# Side-chain changes in a minibinder against a Caloramator PAS domain protein

The binder covers a surface where the target's N-terminal helix lies beside a group of strands, forming a hydrophobic patch bordered by polar loops and charged side chains. The target is a PAS domain S-box protein from an unclassified Caloramator, possibly one domain of the full protein. All structures and binding outcomes here are computed, and none is measured.

Target sequence: MIANMVLEKIIDKMQNAFAYHKVVYDDKNKPIDYEFIYVNNAFEELTGLKKQEVIGEKVTKIIPNIKESSLNWIEYYSKIAENESEGHIEQYFDIWDRWYKIDVFSPEKGYFATLFYDITDMKKQQNR

Starting binder sequence: ESRVERDIRSMLRDLREEAEEMEGEEREILERIVEGAEDLARWLREEGYSPEQQLFFLIKFLFRFAREAFEEFLRSLR

Predicted starting complex, target first:
């Protein structure tokens, strides 16, 4: 109860976008997708994706062109989730035409959490 | 003050306020978590970690104590 209350109030009020995910595996325990478990209000504002539309859904349904990215996101995140490790990466997402800095950690094997920072303005300023 | 720095300040303030609204064992537990978070934030600043790194480590710290609640929260939504 304490943890639930604290988490809801703190995570939802943050101005930085947060998402929490579960890796989806096939019959041979190969990671093939990931599911949105929770997103905060800042995530909705940043991406335009609504909580009720993404929670419980797989990333390949929500972001259909994710596999066309130069980085295999499913493999990248699943390795972090399986090793309970961390990651930091900057990446452009064509579907939103935005650059994100993404900080990732795994609190439990098979799960990972991300903090998103929109750095598009910084990138556009650098390119002009 | 950056957006990240505001999140850190607001997070610690909100944790303290939540603890002050509780009583008994729950208050004692949350007060220890708050003290830990405050100590961690101070140490990270003194060691020269960036605001983004500070927020990242603070979220990880809180997740240690909130993980079961996340999973319970998800089950209530599905």
């Amino acid at each position: 109860m304490i943890a639930n209350m604290v988490l809801e109030k703190i995570i939802d009020k943050m101005q930085n976008a947060f998402a929490y995910h579960k890796v989806v595996y096939d019959d041979k325990n190969k990671p093939i997708d990931y599911e949105f478990i929770y997103v905060n209000n800042a995530f909705e504002e940043l991406t335009g994706l609504k909580k009720q539309e993404v929670i419980g859904e797989k990333v390949t349904k929500i972001i259909p062109n994710i596999k066309e990215s130069s980085l295999n996101w499913i493999e990248y995140y699943s390795k972090i989730a399986e090793n309970e490790s961390e990651g930091h990466i900057e990446q452009y997402f064509d579907i939103w035409d935005r650059w994100y800095k993404i900080d990732v950690f795994s609190p439990e094997k098979g799960y990972f959490a991300t903090l998103f920072y929109d750095i598009t303005d910084m990138k556009k300023q650098q390119n002009r | 003050e950056s957006r990240v720095e505001r999140d850190i300040r607001s997070m610690l303030r909100d944790l303290r306020e939540e603890a002050e609204e509780m009583e008994g064992e729950e208050r004692e537990i949350l007060e220890r978590i708050v003290e830990g978070a405050e100590d961690l934030a101070r140490w990270l600043r003194e060691e020269g970690y960036s605001p983004e790194q500070q927020l990242f480590f603070l979220i990880k710290f809180l997740f240690r104590f909130a993980r079961e609640a996340f999973e319970e929260f998800l089950r209530s939504l599905r």

The binder is a helical protein of 78 residues. Its helix 1 runs along target K9, I10 and the M14–N16 loop, while helix 3 crosses the strands around target F105. Each variant is made from, and compared with, the best design so far, called the template. Changes always refer to the binder.

## 1. S10M and F70D

Neither S10 in helix 1 nor F70 in helix 3 has a steady contact with the target. Predicted binding is improved, and this variant becomes the template.

M10 also lacks a steady partner. D70, however, lies against target M1 and A3 and forms hydrogen bonds with the backbone of I2, A3 and N4 and with the N4 side chain. The start of a helix exposes backbone NH groups that a carboxylate can cap. This plausibly explains the gain, although the two changes are made together.

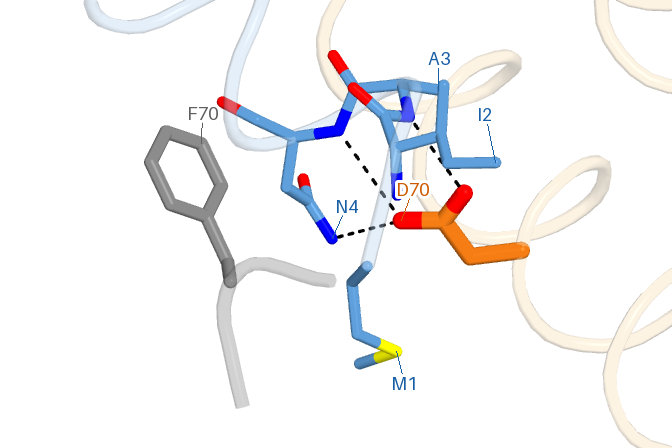
F70D beside target M1, I2, A3 and N4, with the old side chain in gray, the new one in orange and target residues in blue. In every panel, a dashed line is a polar contact in that particular model; some don't hold up in repeat predictions, and the text doesn't count them.

## 2. D70G

This change removes the side chain that hydrogen-bonds to target I2, A3 and N4. Predicted binding is reduced, and the template stays.

G70 only grazes target M1 and N4, and binder F63 loses contact with target I11. The single change shows that aspartate contributes in the model, probably through its helix cap, though glycine may also loosen helix 3.

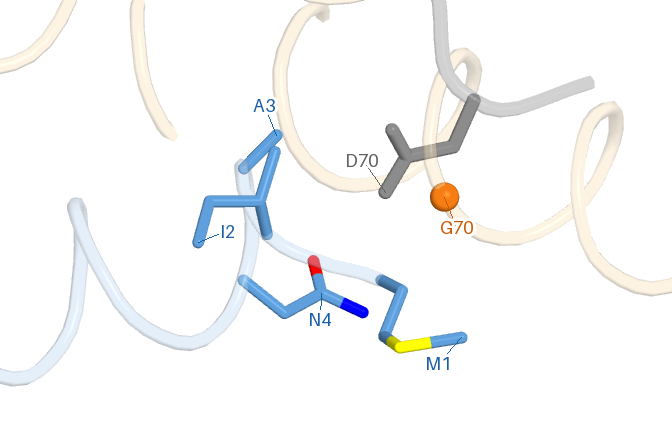
D70G with target M1, I2, A3 and N4.

## 3. R6E and K60E

R6 in helix 1 rests on target Q15. K60 in helix 3 lies against target F105 and forms a salt bridge with E86. Together the changes reduce predicted binding, so neither is kept.

E6 hydrogen-bonds to target Q15, while E60 touches only P107. A new salt bridge from binder E52 to target K101 appears, and the one from binder D14 to target K13 disappears. Replacing the positive partner of target E86 with an acid is a likely cost, but it is not tested alone.

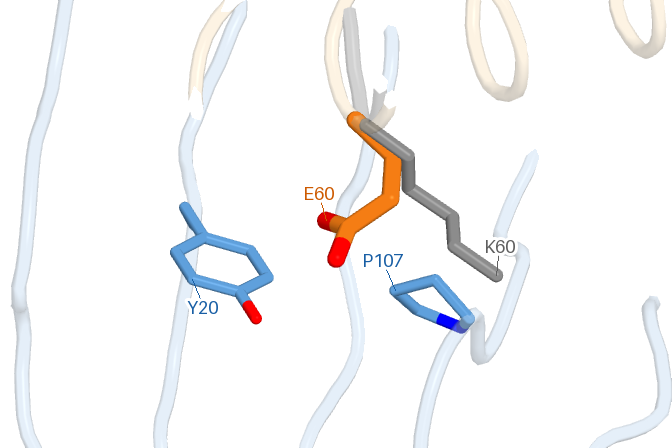
K60E with target Y20 and P107, the old binder laid onto the new pose.

## 4. R6Y and D70F

R6 contacts target Q15, and D70 caps the target's N-terminal helix. The pair is discarded because predicted binding is reduced.

Y6 still rests on target Q15. F70 settles against target L7 and Y20 without hydrogen bonds, and binder A66 and R67 lose their contacts with target A3 and E108. As with glycine, the missing cap is the probable cause, and aromatic packing appears not to replace it. R6Y may contribute too.

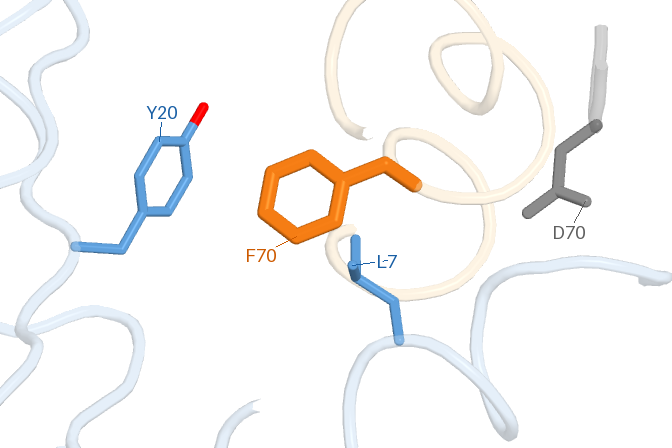
D70F with target L7 and Y20, the old binder laid onto the new pose.

## 5. D7E, E52K and D70T

D7 in helix 1 sits against target M14 and Q15, hydrogen-bonding to the Q15 and N16 backbone and the N16 side chain. E52 in helix 3 touches target Y117, and D70 provides the cap. Predicted binding is greatly reduced, and the template is retained.

The modelled placement is too uncertain to assign new contacts. Backbone hydrogen bonds demand precise geometry, so lengthening D7 while replacing D70 may disturb anchors at both ends of the target helix. The individual effects remain unknown.

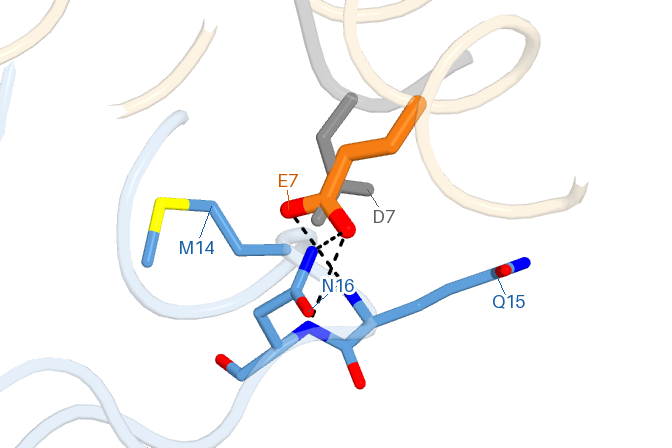
D7E with target M14, Q15 and N16.

## 6. M11I, F56M and I59L

M11 in helix 1 contacts target I10 and M14. In helix 3, F56 spreads over target E86, H88, D103, V104, F105 and L115, while I59 meets M14, F105 and L115. The combination improves predicted binding and becomes the template.

Binder I11 keeps the same partners, and M56 covers only target E86 and F105. L59 adds target I11 and F18 to its contacts, and binder M10 now reaches target I10, K13 and M14. Binder F63 loses target F105. A closer fit across the hydrophobic patch seems likely, but no single change can be credited.

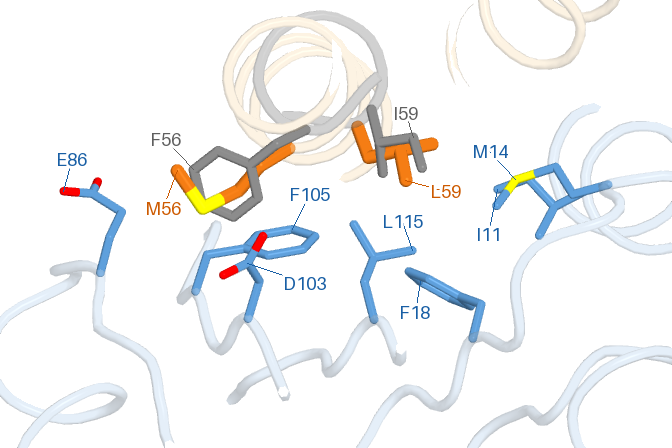
F56M and I59L with target I11, M14, F18, E86, D103, F105 and L115.

## 7. F57E and D70M

F57 in helix 3 lies against target E86, and D70 hydrogen-bonds to the backbone of target A3 and N4. Predicted binding is sharply reduced, and both changes are dropped.

E57 puts a negative charge close to target E86, while M70 merely touches M1. Binder K60 also loses its hydrogen bond to the target E84 backbone and its contact with P107. Repulsion and loss of the cap probably add together.

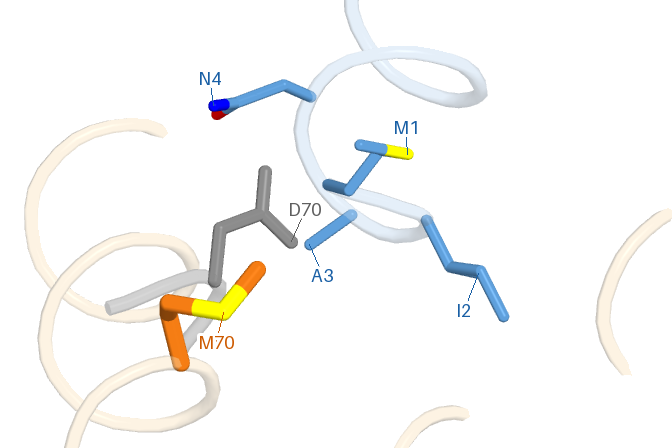
D70M with target M1, I2, A3 and N4.

## 8. L55V, R64N and R67L

All three positions are in helix 3. L55 contacts target L115, R64 touches P107 and pairs with E84, and R67 pairs with E108. The result is a large reduction in predicted binding, leaving the template in place.

V55 still meets target L115, but N64 and L67 hardly reach the P107 loop. The binder shifts, bringing its I29 and L30 onto target I2 and pulling its D7 away from target M14 and Q15. The cause could be the shorter, β-branched valine, the loss of both salt bridges at once, or the combination.

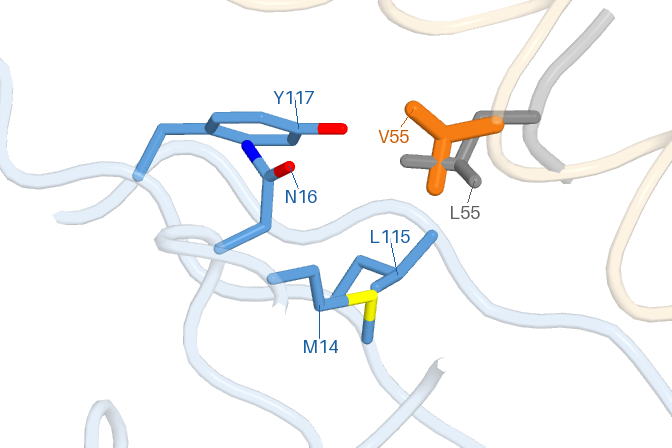
L55V with target M14, N16, L115 and Y117.

## 9. D14Y, E52W and R67N

D14 in helix 1 touches target I10 and forms a salt bridge with K13. E52 rests on target Y117, and R67 pairs with E108. Predicted binding is essentially unchanged, so the template stays.

Y14 spreads over target V6, K9, I10 and K13, W52 reaches K101, Y117 and M122, and N67 hydrogen-bonds to E108. Meanwhile binder M10, I11 and L59 each give up some hydrophobic contact, which may offset the added packing at the rim.

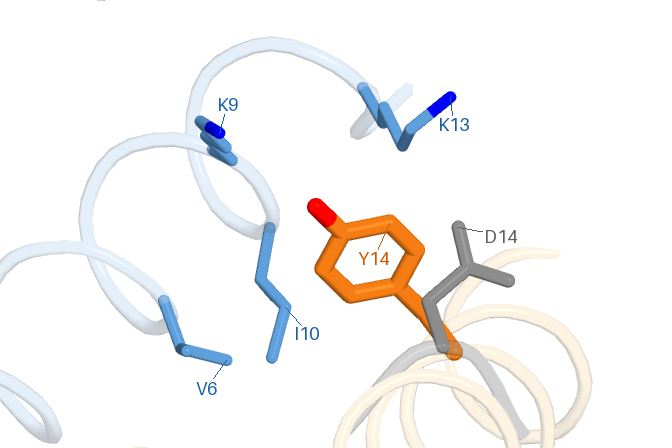
D14Y with target V6, K9, I10 and K13.

## 10. D14G

Here D14, the partner of target I10 and K13, is changed alone. Predicted binding is about the same, and glycine is not adopted.

G14 only brushes target I10. The salt bridge therefore seems dispensable, as is common for charge pairs exposed to water.

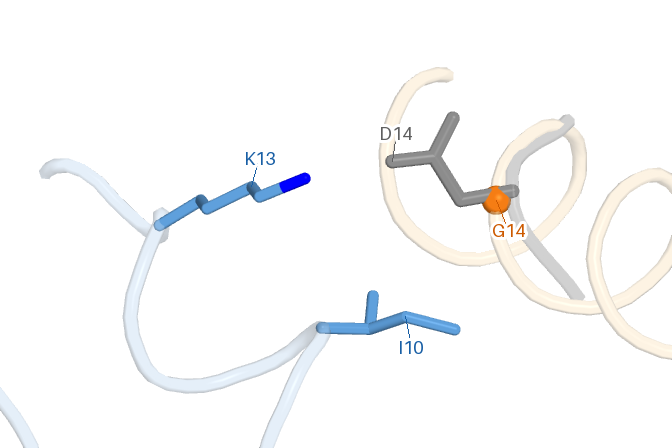
D14G with target I10 and K13.

## 11. D14L and R67A

These changes remove the charges paired with target K13 and E108, respectively. The template is kept, with predicted binding effectively unchanged.

L14 lies against target K9, I10 and K13, and A67 has no steady partner. Binder M10, I11 and L59 lose the same contacts as in variant 9. The tolerance of alanine suggests that losing R67 does not by itself explain variant 8.

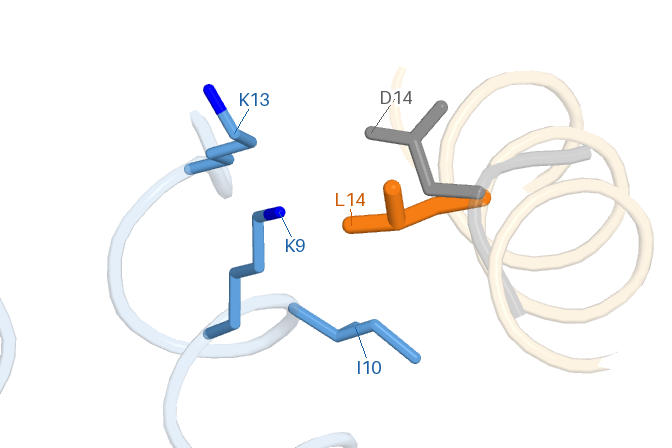
D14L with target K9, I10 and K13.

## 12. R3K and R64K

R3 in helix 1 hydrogen-bonds to the target Q15 backbone, while R64 contacts target E84 and P107. Predicted binding holds level, and neither lysine is carried forward.

K3 touches target Q15 without the hydrogen bond, and K64 scarcely reaches P107 and makes no salt bridge. Both arginine interactions appear to add little.

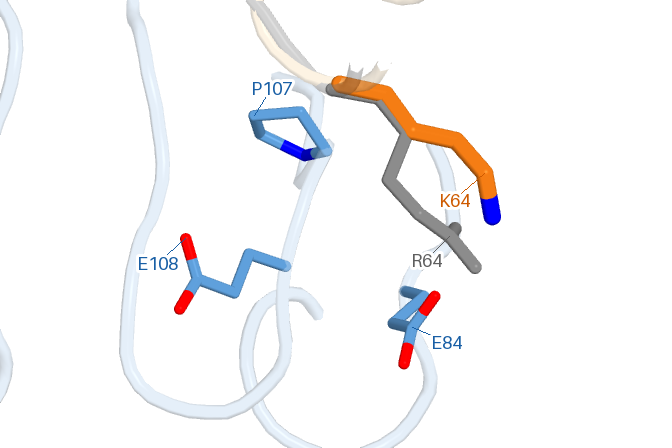
R64K with target E84, P107 and E108.

## 13. R64M

Methionine replaces the arginine that pairs with target E84 and rests on P107. Predicted binding is again about unchanged, as is the template.

M64 keeps the contact with target P107 but has no charge. This isolated change suggests that the E84 salt bridge is also optional.

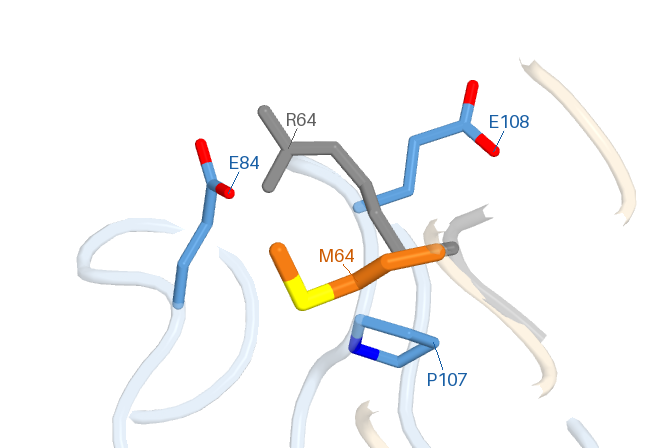
R64M with target E84, P107 and E108.

## 14. I29V and A66M

I29 in helix 2 grazes target M1, and A66 in helix 3 sits against target A3 and N4. There is no clear difference in predicted binding, and the pair is set aside.

V29 has no steady target contact, while M66 meets target A3 and L7. Position 66 seems to have room for a longer side chain, which exchanges one contact for another.

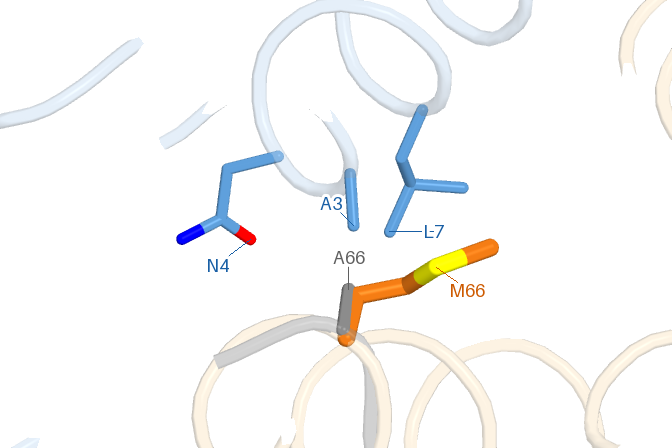
A66M with target A3, N4 and L7.

## 15. E26N and F73H

E26 in helix 2 and F73 in helix 3 both touch target M1, and E26 hydrogen-bonds to its backbone. Predicted binding is comparable to that of the template, which remains.

N26 moves to target I2, and H73 has no steady partner. Binder E18 and L30 gain contacts with target K9 and A3. The target's first residue is probably too mobile to provide much anchorage.

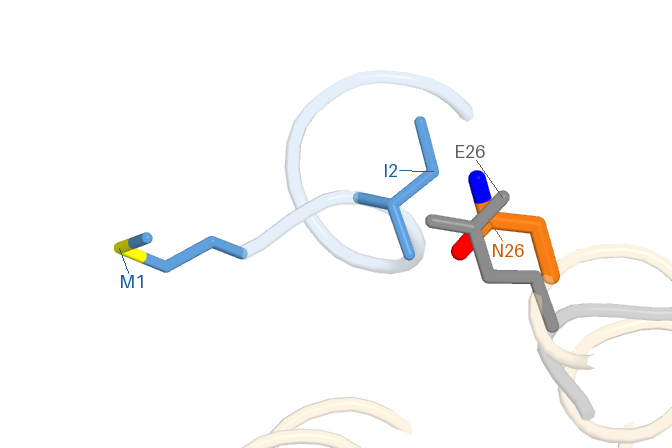
E26N with target M1 and I2.

## 16. E26Y and E52R

E26 contacts target M1, and E52 contacts target Y117. The changes leave predicted binding about unchanged and are not kept.

Y26 lies on target I2 and A3 and hydrogen-bonds to the A3 backbone. R52 retains target Y117 and forms a salt bridge with D103, but approaches the positive K101. Attraction and repulsion may cancel on this mixed-charge edge.

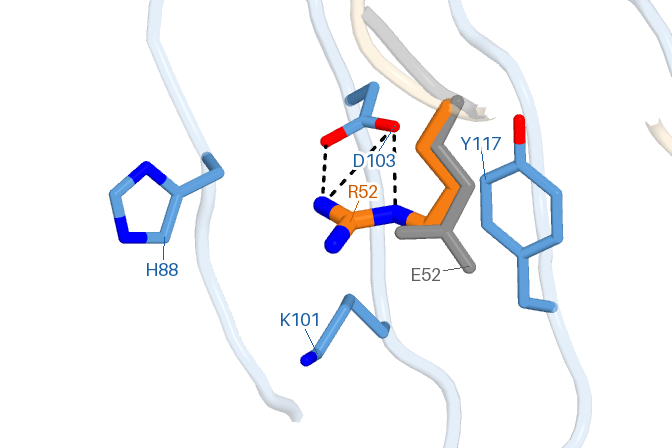
E52R with target H88, K101, D103 and Y117.

## 17. F73D

An acid replaces the ring that rests on target M1. Predicted binding shows no real change, so the template stands.

D73 makes no steady contact, and binder R64 and A66 lose target P107 and N4. As with histidine, the result suggests that position 73 lies outside the essential interface.

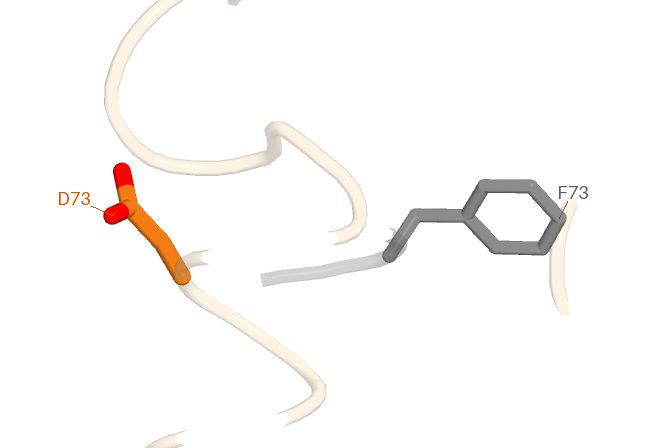
F73D, with the old binder laid onto the new pose and no target residue near enough to draw.

## 18. F63M

F63 in helix 3 sits among target L7, I11, F18, Y20 and P107. Predicted binding is improved, and the variant becomes the template.

M63 gives up target I11, keeps the other partners and adds F105 and A113, while binder R64 loses target P107. The flexible methionine probably follows the shape of this hydrophobic pocket better than a rigid ring.

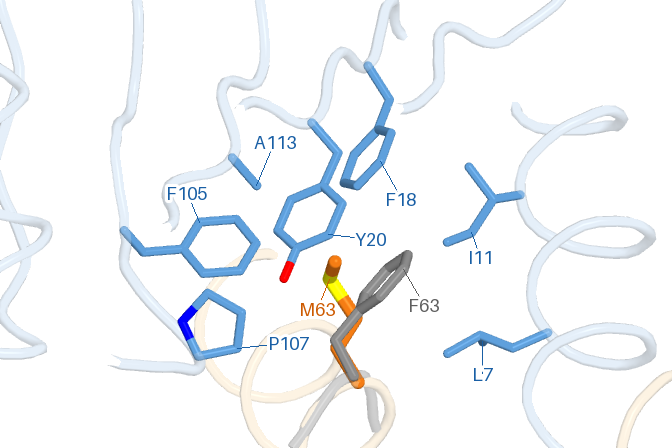
F63M with target L7, I11, F18, Y20, F105, P107 and A113.

## The resulting design and what the target favors

Variant 18 is the best design overall, carrying S10M, M11I, F56M, I59L, F63M and F70D. Its predicted binding is greatly improved over the start, and its interface is modelled with confidence.

Final binder sequence: ESRVERDIRMILRDLREEAEEMEGEEREILERIVEGAEDLARWLREEGYSPEQQLMFLLKFLMRFAREADEEFLRSLR

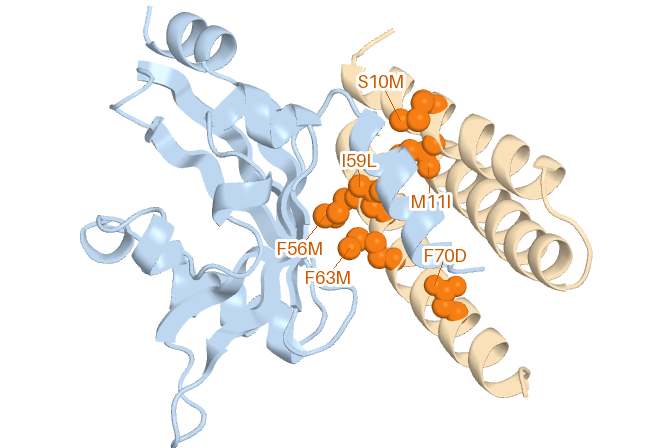
The final complex, with the target in pale blue, the binder in pale orange and side chains that differ from the start as orange spheres.

The predictions favor a core of well-fitted aliphatic side chains. Binder M63 fills the pocket around target F18, Y20 and F105, and its advantage over phenylalanine is shown by a single change. Binder I11, M56 and L59 are favored as a group on the patch running from target I10 and M14 to F105 and L115.

Polar anchors flank this core. Aspartate at binder position 70 caps the target's N-terminal helix, and every variant replacing it has reduced predicted binding. Binder D7 holds the target Q15–N16 backbone, and binder K60 pairs with target E86. Both look worth keeping, as does binder L55, although these three are changed only in combinations.

The predictions argue against removing the cap and suggest avoiding acids at binder positions 57 and 60, near target E86. Binder positions 14, 26, 52, 64, 67 and 73 each tolerate varied side chains, but extra bulk or new charge pairs tried at this rim bring no clear predicted gain.